# Side-chain swaps in a nanobody against a VapC family toxin

The starting design is a 121-residue nanobody that lies across helices and loops of its target, a type II toxin-antitoxin system VapC family toxin from Prosthecobacter sp. All structures and binding effects here are computed predictions and may be mistaken.

Target: MKPYADTNFLTAFYSGGIHATQAERLIQQKATEGGGPIAVTFLTRMEVINSFQQQVYFTRNGVPGVHASPEAAMLEEALFLDDLRDGTFVHLMRIEDETLATVFEELVHRHTIKHGFRAYDSMHVASALILGCDTFWSFDTKARKLAELEGLKVN

Starting nanobody: QVQLVESGGGSVQAGGSLRLSCAASGYTDSIFVIAWFRQAPGKGDERVAVIFIAGGLTNYADSVKGRFTISQDNAKNTVYLQMNSLKPEDTALYYCASLQPQGDGGSDVNWGQGTQVTVSS

The two are predicted to dock like this:
Amino acid sequence: MKPYADTNFLTAFYSGGIHATQAERLIQQKATEGGGPIAVTFLTRMEVINSFQQQVYFTRNGVPGVHASPEAAMLEEALFLDDLRDGTFVHLMRIEDETLATVFEELVHRHTIKHGFRAYDSMHVASALILGCDTFWSFDTKARKLAELEGLKVN
Amino acid sequence: QVQLVESGGGSVQAGGSLRLSCAASGYTDSIFVIAWFRQAPGKGDERVAVIFIAGGLTNYADSVKGRFTISQDNAKNTVYLQMNSLKPEDTALYYCASLQPQGDGGSDVNWGQGTQVTVSS
Repeated sequence: MKPYADTNFLTAFYSGGIHATQAERLIQQKATEGGGPIAVTFLTRMEVINSFQQQVYFTRNGVPGVHASPEAAMLEEALFLDDLRDGTFVHLMRIEDETLATVFEELVHRHTIKHGFRAYDSMHVASALILGCDTFWSFDTKARKLAELEGLKVN
Repeated sequence: QVQLVESGGGSVQAGGSLRLSCAASGYTDSIFVIAWFRQAPGKGDERVAVIFIAGGLTNYADSVKGRFTISQDNAKNTVYLQMNSLKPEDTALYYCASLQPQGDGGSDVNWGQGTQVTVSS
């Protein structure tokens, strides 16, 4: 299988919490099958780095269920960036801007009026399609729904 | 609440081996990651090896791949770093960190004090 993982999935894998065990199992299953690292786009890298700091913000602002220390957020970022550099669980992949825009616009025209998908949902599913992925990993219900509508398997 | 104590450091000749231990105590059931770091004199901290506790998924810095192995013994709440084919450039203070979730999202971190490894040529 060739999975694409969105920001929601990668944040869960590196920062812990309710979904971290499932994320670990999925990555371990891929490794056991002899699969390579998960492709991470430039945009996904930026979003994941931001997400660790967002968890600290949510903690300080009383969002229920989120308890992130600033020190843990920095460690999680470092582990993610080390893995990207070393190509262990994740590696950087380039997508051409115009190709992404074209596929993104097609997804928006097909689906957003009916389902209210956000731009980030459509950008991630477009990236998965362009990279030739057959499976979409996310814990976000809307992102998974869009992936299914486009014929991707989901977790 | 989580406390980490490293042991097993010491001096060894190049080509030798050492096994480091990172013993966890306190509220250890929540730990999802243990990572080994090292700090050599005049250099920044380097991530050496990581283990995800639930599934045993591991990764390593390129500089130690094939020579170091991280493993766990959950009955003893201990993570090991087996270091083989040691080189003088492996000389450093080795310390571990734990990540433990504090709810549905996000984590806290604890650090050990470290154990010195010295590799002579």

Numbering runs sequentially along each chain, without an antibody scheme. The nanobody's CDR1 rests on target residues 14 to 16, while CDR2 meets target F13, E24, Q28 and F89. CDR3 hydrogen-bonds through its backbone to target I18, G65, H67 and S69, and framework residues reach target E71, L75 and D82.

Every swap is in the nanobody. Each design is built on and compared with the template, the best design so far.

## F52M

Problem: F52 in CDR2 packs against target F13, E24 and F89. Can methionine take its place?

Solution: Predicted affinity is far lower, and no reliable pose emerges. The flexible chain probably loses the ring's packing and offers nothing in compensation.

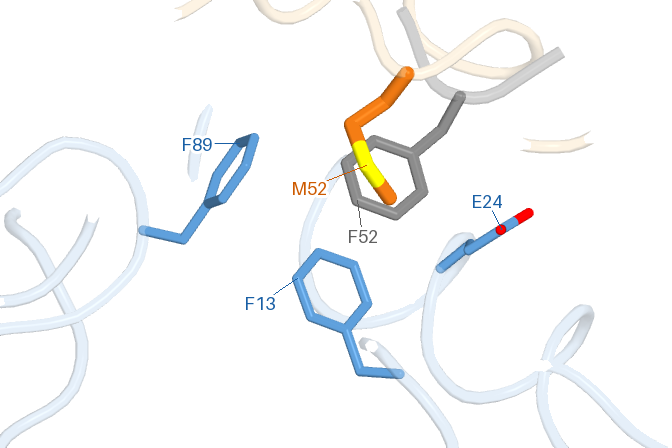
F52M beside target F13, E24 and F89, with the old side chain gray, the new one orange and target residues blue. Throughout, dashed lines are the polar contacts of just the one model drawn; the text counts only contacts that most of the models share.

## G105S

Problem: G105 in CDR3 forms backbone hydrogen bonds with target G65 and H67. What happens when it becomes serine?

Solution: The design is predicted to bind more tightly and becomes the template. S105 keeps both bonds and touches target V66, while nanobody D104 gains packing on target I18. A small side chain may steady the loop, since glycine allows so much backbone motion.

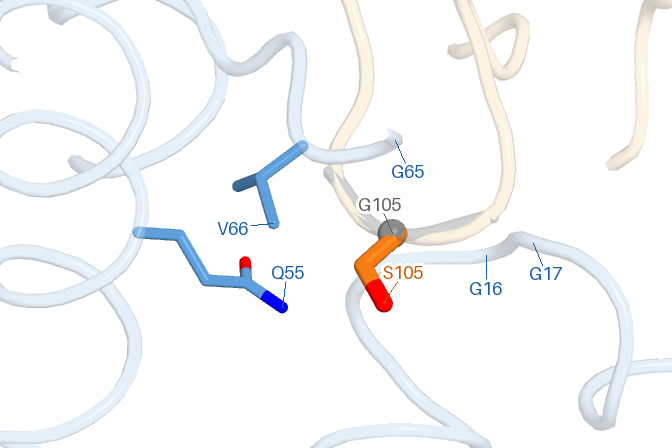
G105S with target G16, G17, Q55, G65 and V66.

## T58W

Problem: T58 in CDR2 only grazes target F89. What does a bulky tryptophan do here?

Solution: The swap is predicted to be neutral and is not kept. W58 also only grazes F89, so its large surface seems to go unused. Gains and losses elsewhere apparently cancel.

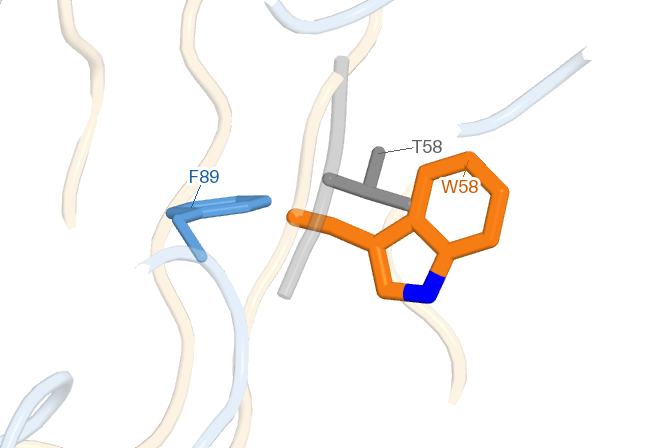
T58W near target F89.

## D108L

Problem: D108 in CDR3 hydrogen-bonds to target S69. How does leucine compare?

Solution: Leucine is predicted to be harmful. It rests against S69 but has no polar group to accept a hydrogen bond, and packing on a small polar residue is probably a poor substitute.

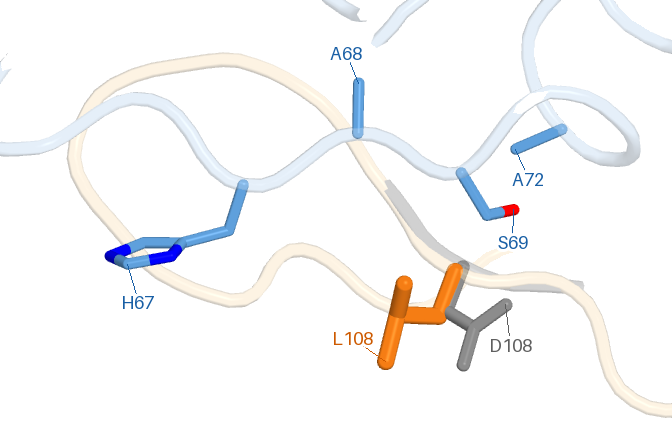
D108L with target H67, A68, S69 and A72.

## G55S

Problem: G55 in CDR2 has a backbone hydrogen bond to target E24. What follows from placing serine here?

Solution: Predicted affinity is higher, and S55 joins the template. Its backbone bonds to target E24 and Q28, and its side chain packs on and hydrogen-bonds to E24. A hydroxyl suits a carboxylate, which likely outweighs the bond that nanobody G56 loses to E24.

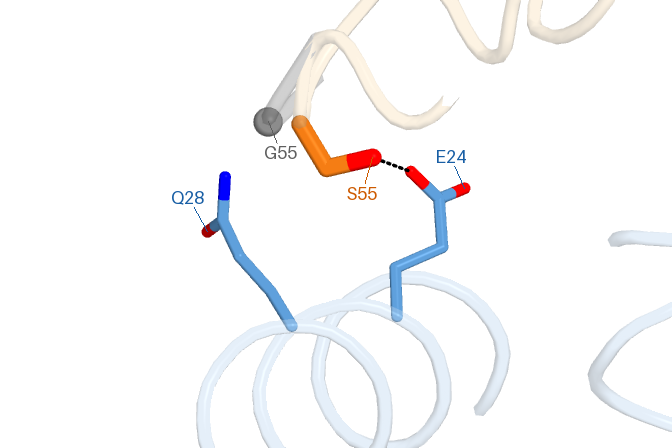
G55S beside target E24 and Q28.

## F32S

Problem: F32 in CDR1 covers target Y14, S15 and G16. How does the much smaller serine fare?

Solution: This design is predicted to bind more weakly. S32 leaves that patch and merely brushes target E24. Nanobody F52 and P101 pick up contacts with target Y14 and G16, but these apparently cannot replace the ring.

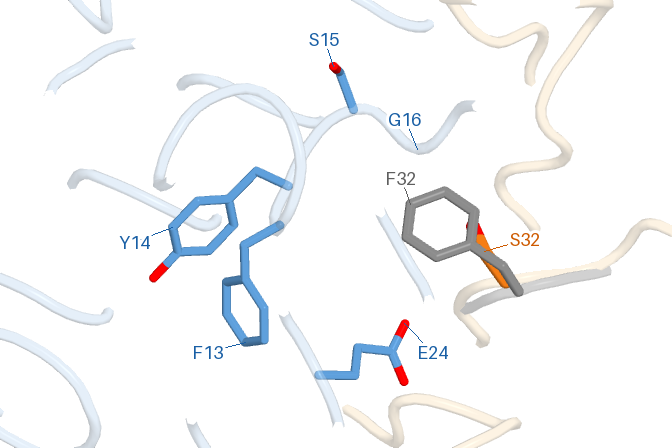
F32S with target F13, Y14, S15, G16 and E24.

## F52V

Problem: Can a short, branched valine stand in for F52 against target F13, E24 and F89?

Solution: The swap is predicted to be strongly deleterious, leaving no trustworthy pose. Valine is probably too short to span the site. Together with methionine, it suggests that hydrophobicity alone is insufficient here.

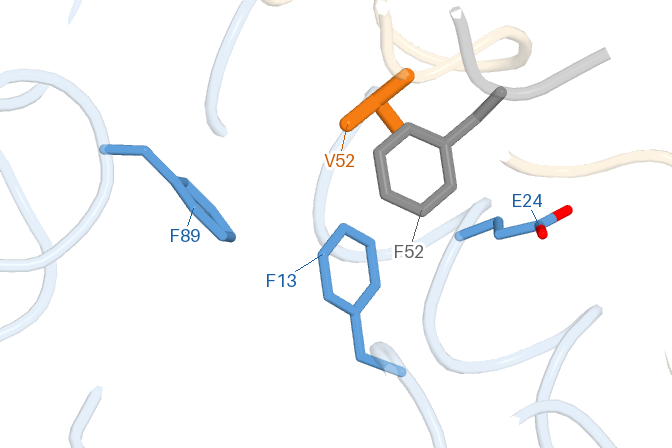
F52V near target F13, E24 and F89.

## S105A

Problem: S105 holds target G65 and H67 through its backbone. What happens when alanine removes its hydroxyl?

Solution: The swap is predicted to be harmless but brings no gain, so serine stays. A105 makes the same backbone bonds. The earlier benefit over glycine therefore seems to come from having a small side chain, with or without a hydroxyl.

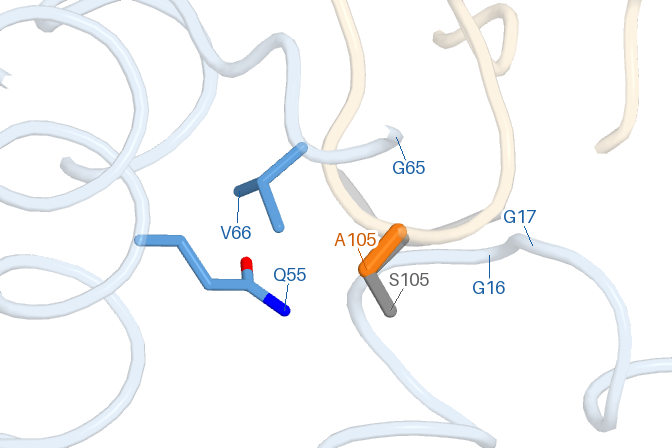
S105A with target G16, G17, Q55, G65 and V66.

## D104E

Problem: D104 in CDR3 packs on target I18 and G65 and bonds to both, backbone to backbone. Does lengthening it to glutamate matter?

Solution: Predicted affinity is about the same, and the template keeps aspartate. E104 repeats every contact, presumably because an extra methylene leaves the main chain undisturbed.

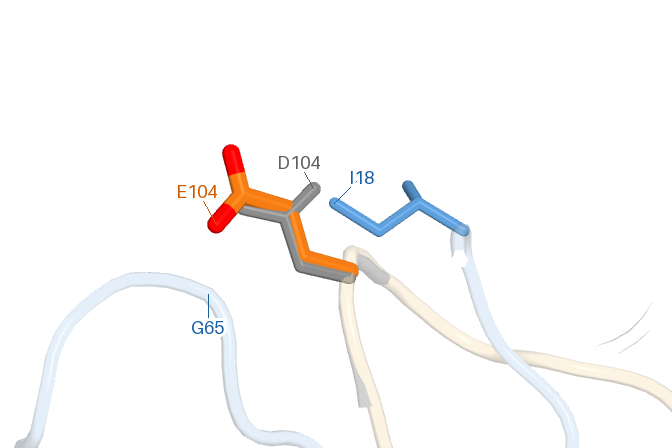
D104E beside target I18 and G65.

## F32M

Problem: F32 lies over target Y14, S15 and G16. What does a long, nonpolar methionine do in its place?

Solution: The design is predicted to bind much more weakly. M32 touches only G16, and nanobody S55 loses its packing and backbone bond with target E24. The patch seems to favor a broad ring, though the contacts do not clearly explain why methionine fares worse than serine.

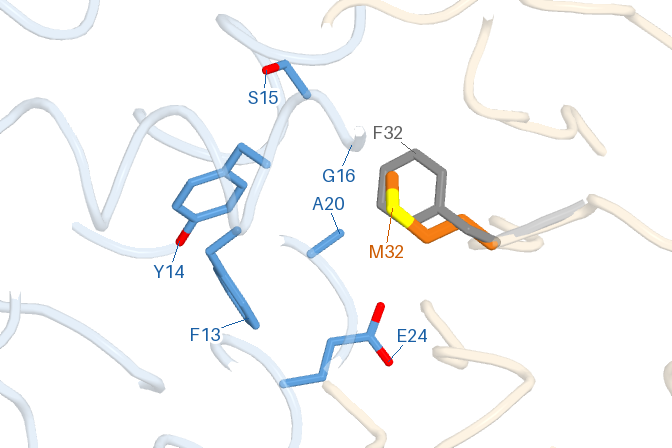
F32M with target F13, Y14, S15, G16, A20 and E24.

## F52R/A54I/S105A

Problem: F52 packs on target F13, E24 and F89, A54 in CDR2 hardly reaches target E24, and S105 bonds to target G65 and H67. What results from swapping them for arginine, isoleucine and alanine?

Solution: The combination is predicted to be beneficial, and all three swaps enter the template. R52 gives up F89 but still packs on F13 and E24, adding a hydrogen bond to the F13 backbone and a salt bridge with E24. I54 packs on target T21 and E24, and A105 keeps its bonds and touches target V66. Nanobody V33 and V50 now meet target L79, while framework F37 leaves target L75.

Since S105A alone is predicted to be neutral, the gain probably arises in CDR2, but the shares of R52 and I54 cannot be separated.

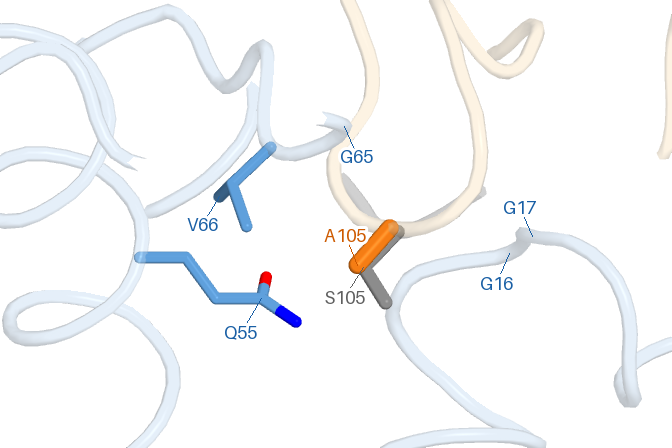
S105A, one of the three swaps, with target G16, G17, Q55, G65 and V66.

## I54L/A105N/V109L

Problem: I54 packs on target T21 and E24, A105 contacts target G65, V66 and H67, and V109 in CDR3 packs on target E71 and A72. How do leucine, asparagine and leucine fare in these places?

Solution: Predicted affinity is lower. All three positions keep their contacts, while L54 adds a backbone bond to target Q28 and L109 reaches target L75. However, nanobody R52 loses packing on E24, and nanobody S55 loses its bond to Q28. A shifted CDR2 may be the cause, though no single swap can be blamed.

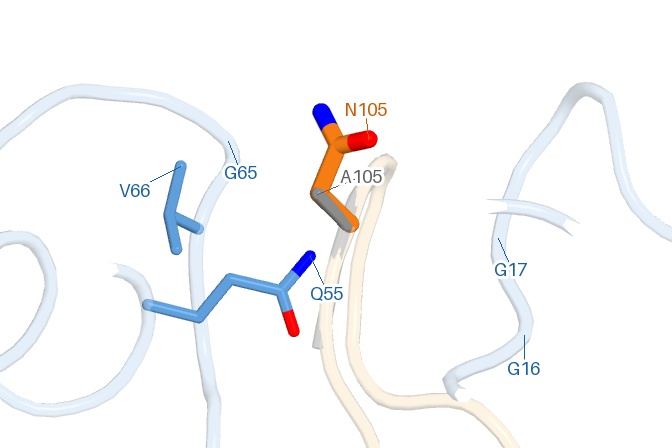
A105N, one of the three swaps, with target G16, G17, Q55, G65 and V66.

## S55G

Problem: S55 hydrogen-bonds to target E24 and Q28 and packs on Q28. What does a return to glycine do in this template?

Solution: The reversal is predicted to be deleterious. G55 scarcely touches either residue, and nanobody V33 and A105 lose their packing on target L79 and V66. Comparisons in both directions now suggest that serine helps anchor CDR2.

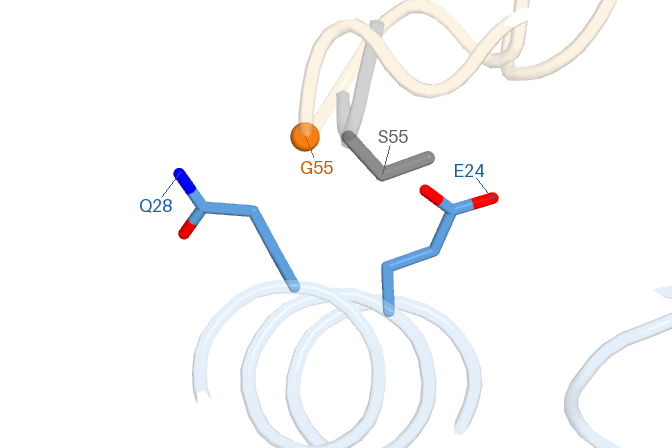
S55G beside target E24 and Q28.

## D104E on the updated template

Problem: D104 still packs on and bonds to target I18 and G65. How does glutamate behave with R52, I54 and A105 present?

Solution: Again the swap is predicted to be neutral, and aspartate stays. The contacts are unchanged, suggesting that either acid supports this backbone arrangement.

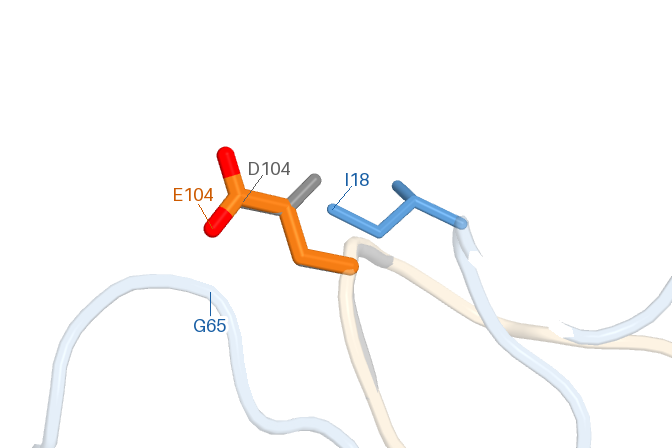
D104E with target I18 and G65.

## V50L/D104I/V109P

Problem: V50 in CDR2 packs on target L79, D104 holds target I18 and G65, and V109 rests on target E71 and A72. What do leucine, isoleucine and proline do together?

Solution: The trio is predicted to be very harmful. L50 keeps L79 and P109 adds target L75, but I104 loses both backbone bonds and its packing, only skimming target H67. Nanobody Q102 gains contact with target S15, while nanobody S55 lets go of target Q28. Branched isoleucine or rigid proline may reshape CDR3, but their effects are not isolated.

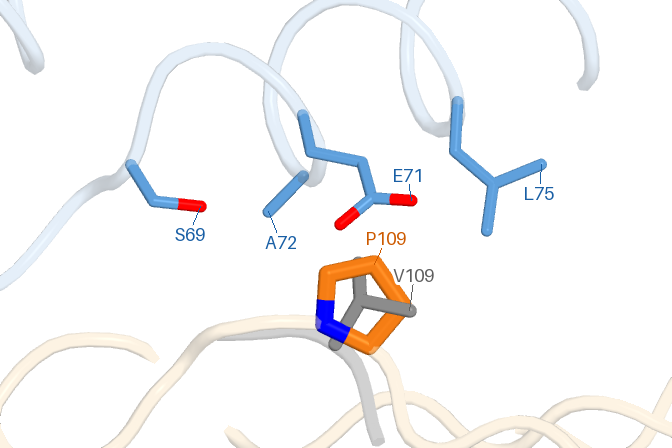
V109P, one of the three swaps, with target S69, E71, A72 and L75.

## V50I

Problem: V50 packs on target L79. What difference does isoleucine's extra carbon make?

Solution: Predicted affinity is essentially unchanged, so valine remains. I50 makes the same contact, and nanobody N59 gains a bond to the backbone of target D82. Either branched side chain seems adequate for this nonpolar spot.

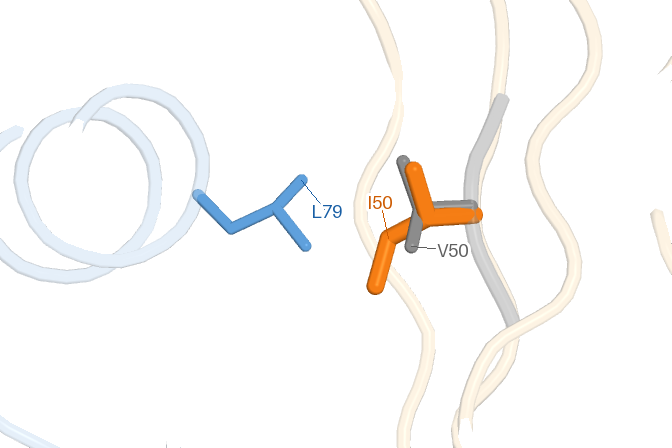
V50I beside target L79.

## R52D

Problem: R52 packs on target F13 and E24, bonding to the backbone of the first and forming a salt bridge with the second. What happens with aspartate?

Solution: The design is predicted to bind far more weakly and cannot be placed with confidence. Aspartate is short and would bring a negative charge near E24, probably replacing attraction with repulsion.

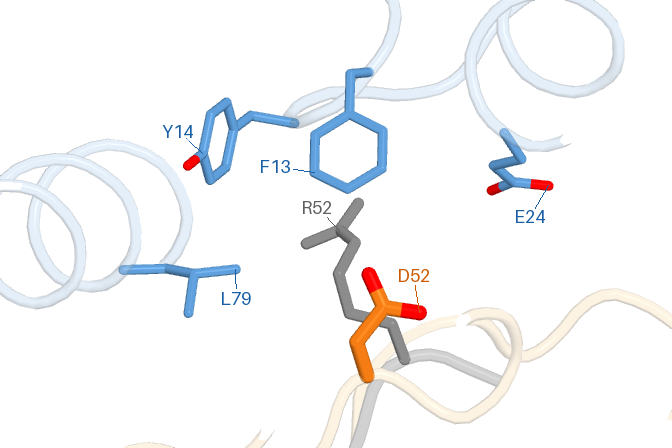
R52D near target F13, Y14, E24 and L79.

## The resulting design

The best design comes from F52R/A54I/S105A and differs from the start by F52R/A54I/G55S/G105A. Its predicted affinity is far higher than the starting nanobody's, and its interface is modelled with confidence.

Final nanobody: QVQLVESGGGSVQAGGSLRLSCAASGYTDSIFVIAWFRQAPGKGDERVAVIRIISGLTNYADSVKGRFTISQDNAKNTVYLQMNSLKPEDTALYYCASLQPQGDAGSDVNWGQGTQVTVSS

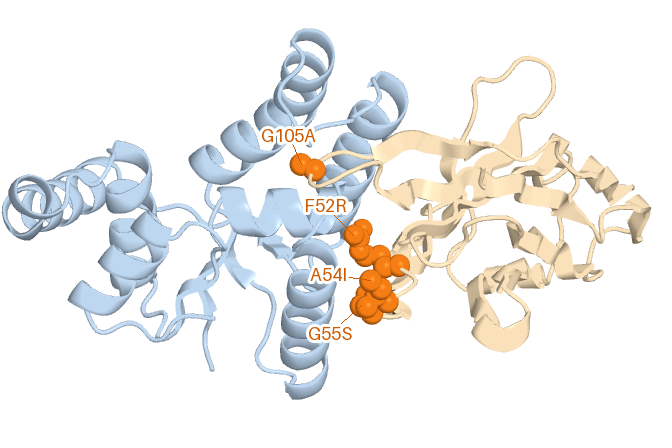
The whole final complex, with the target pale blue, the nanobody pale orange and side chains that differ from the start as orange spheres.

## What this target wants

The predictions favor a CDR2 fitted around target E24. Nanobody position 52 does best with arginine, tested alongside isoleucine at 54. Phenylalanine also serves at 52, whereas methionine, valine and aspartate are best avoided. Position 55 favors serine over glycine, likely for its hydrogen bonds to target E24 and Q28.

In CDR1, the predictions favor phenylalanine at 32, lying over target S15 and G16, over serine or methionine. In CDR3, they favor intact backbone bonds to target I18, G65 and H67, with either acid at 104 and serine or alanine at 105. Position 108 prefers aspartate, which can hydrogen-bond to target S69, to leucine.

Extra bulk at nanobody positions 50 and 58 brings no predicted gain. Combinations that loosen the hold of CDR2 on target E24 and Q28, or break the backbone pairing of CDR3, are disfavored even when they add contacts elsewhere.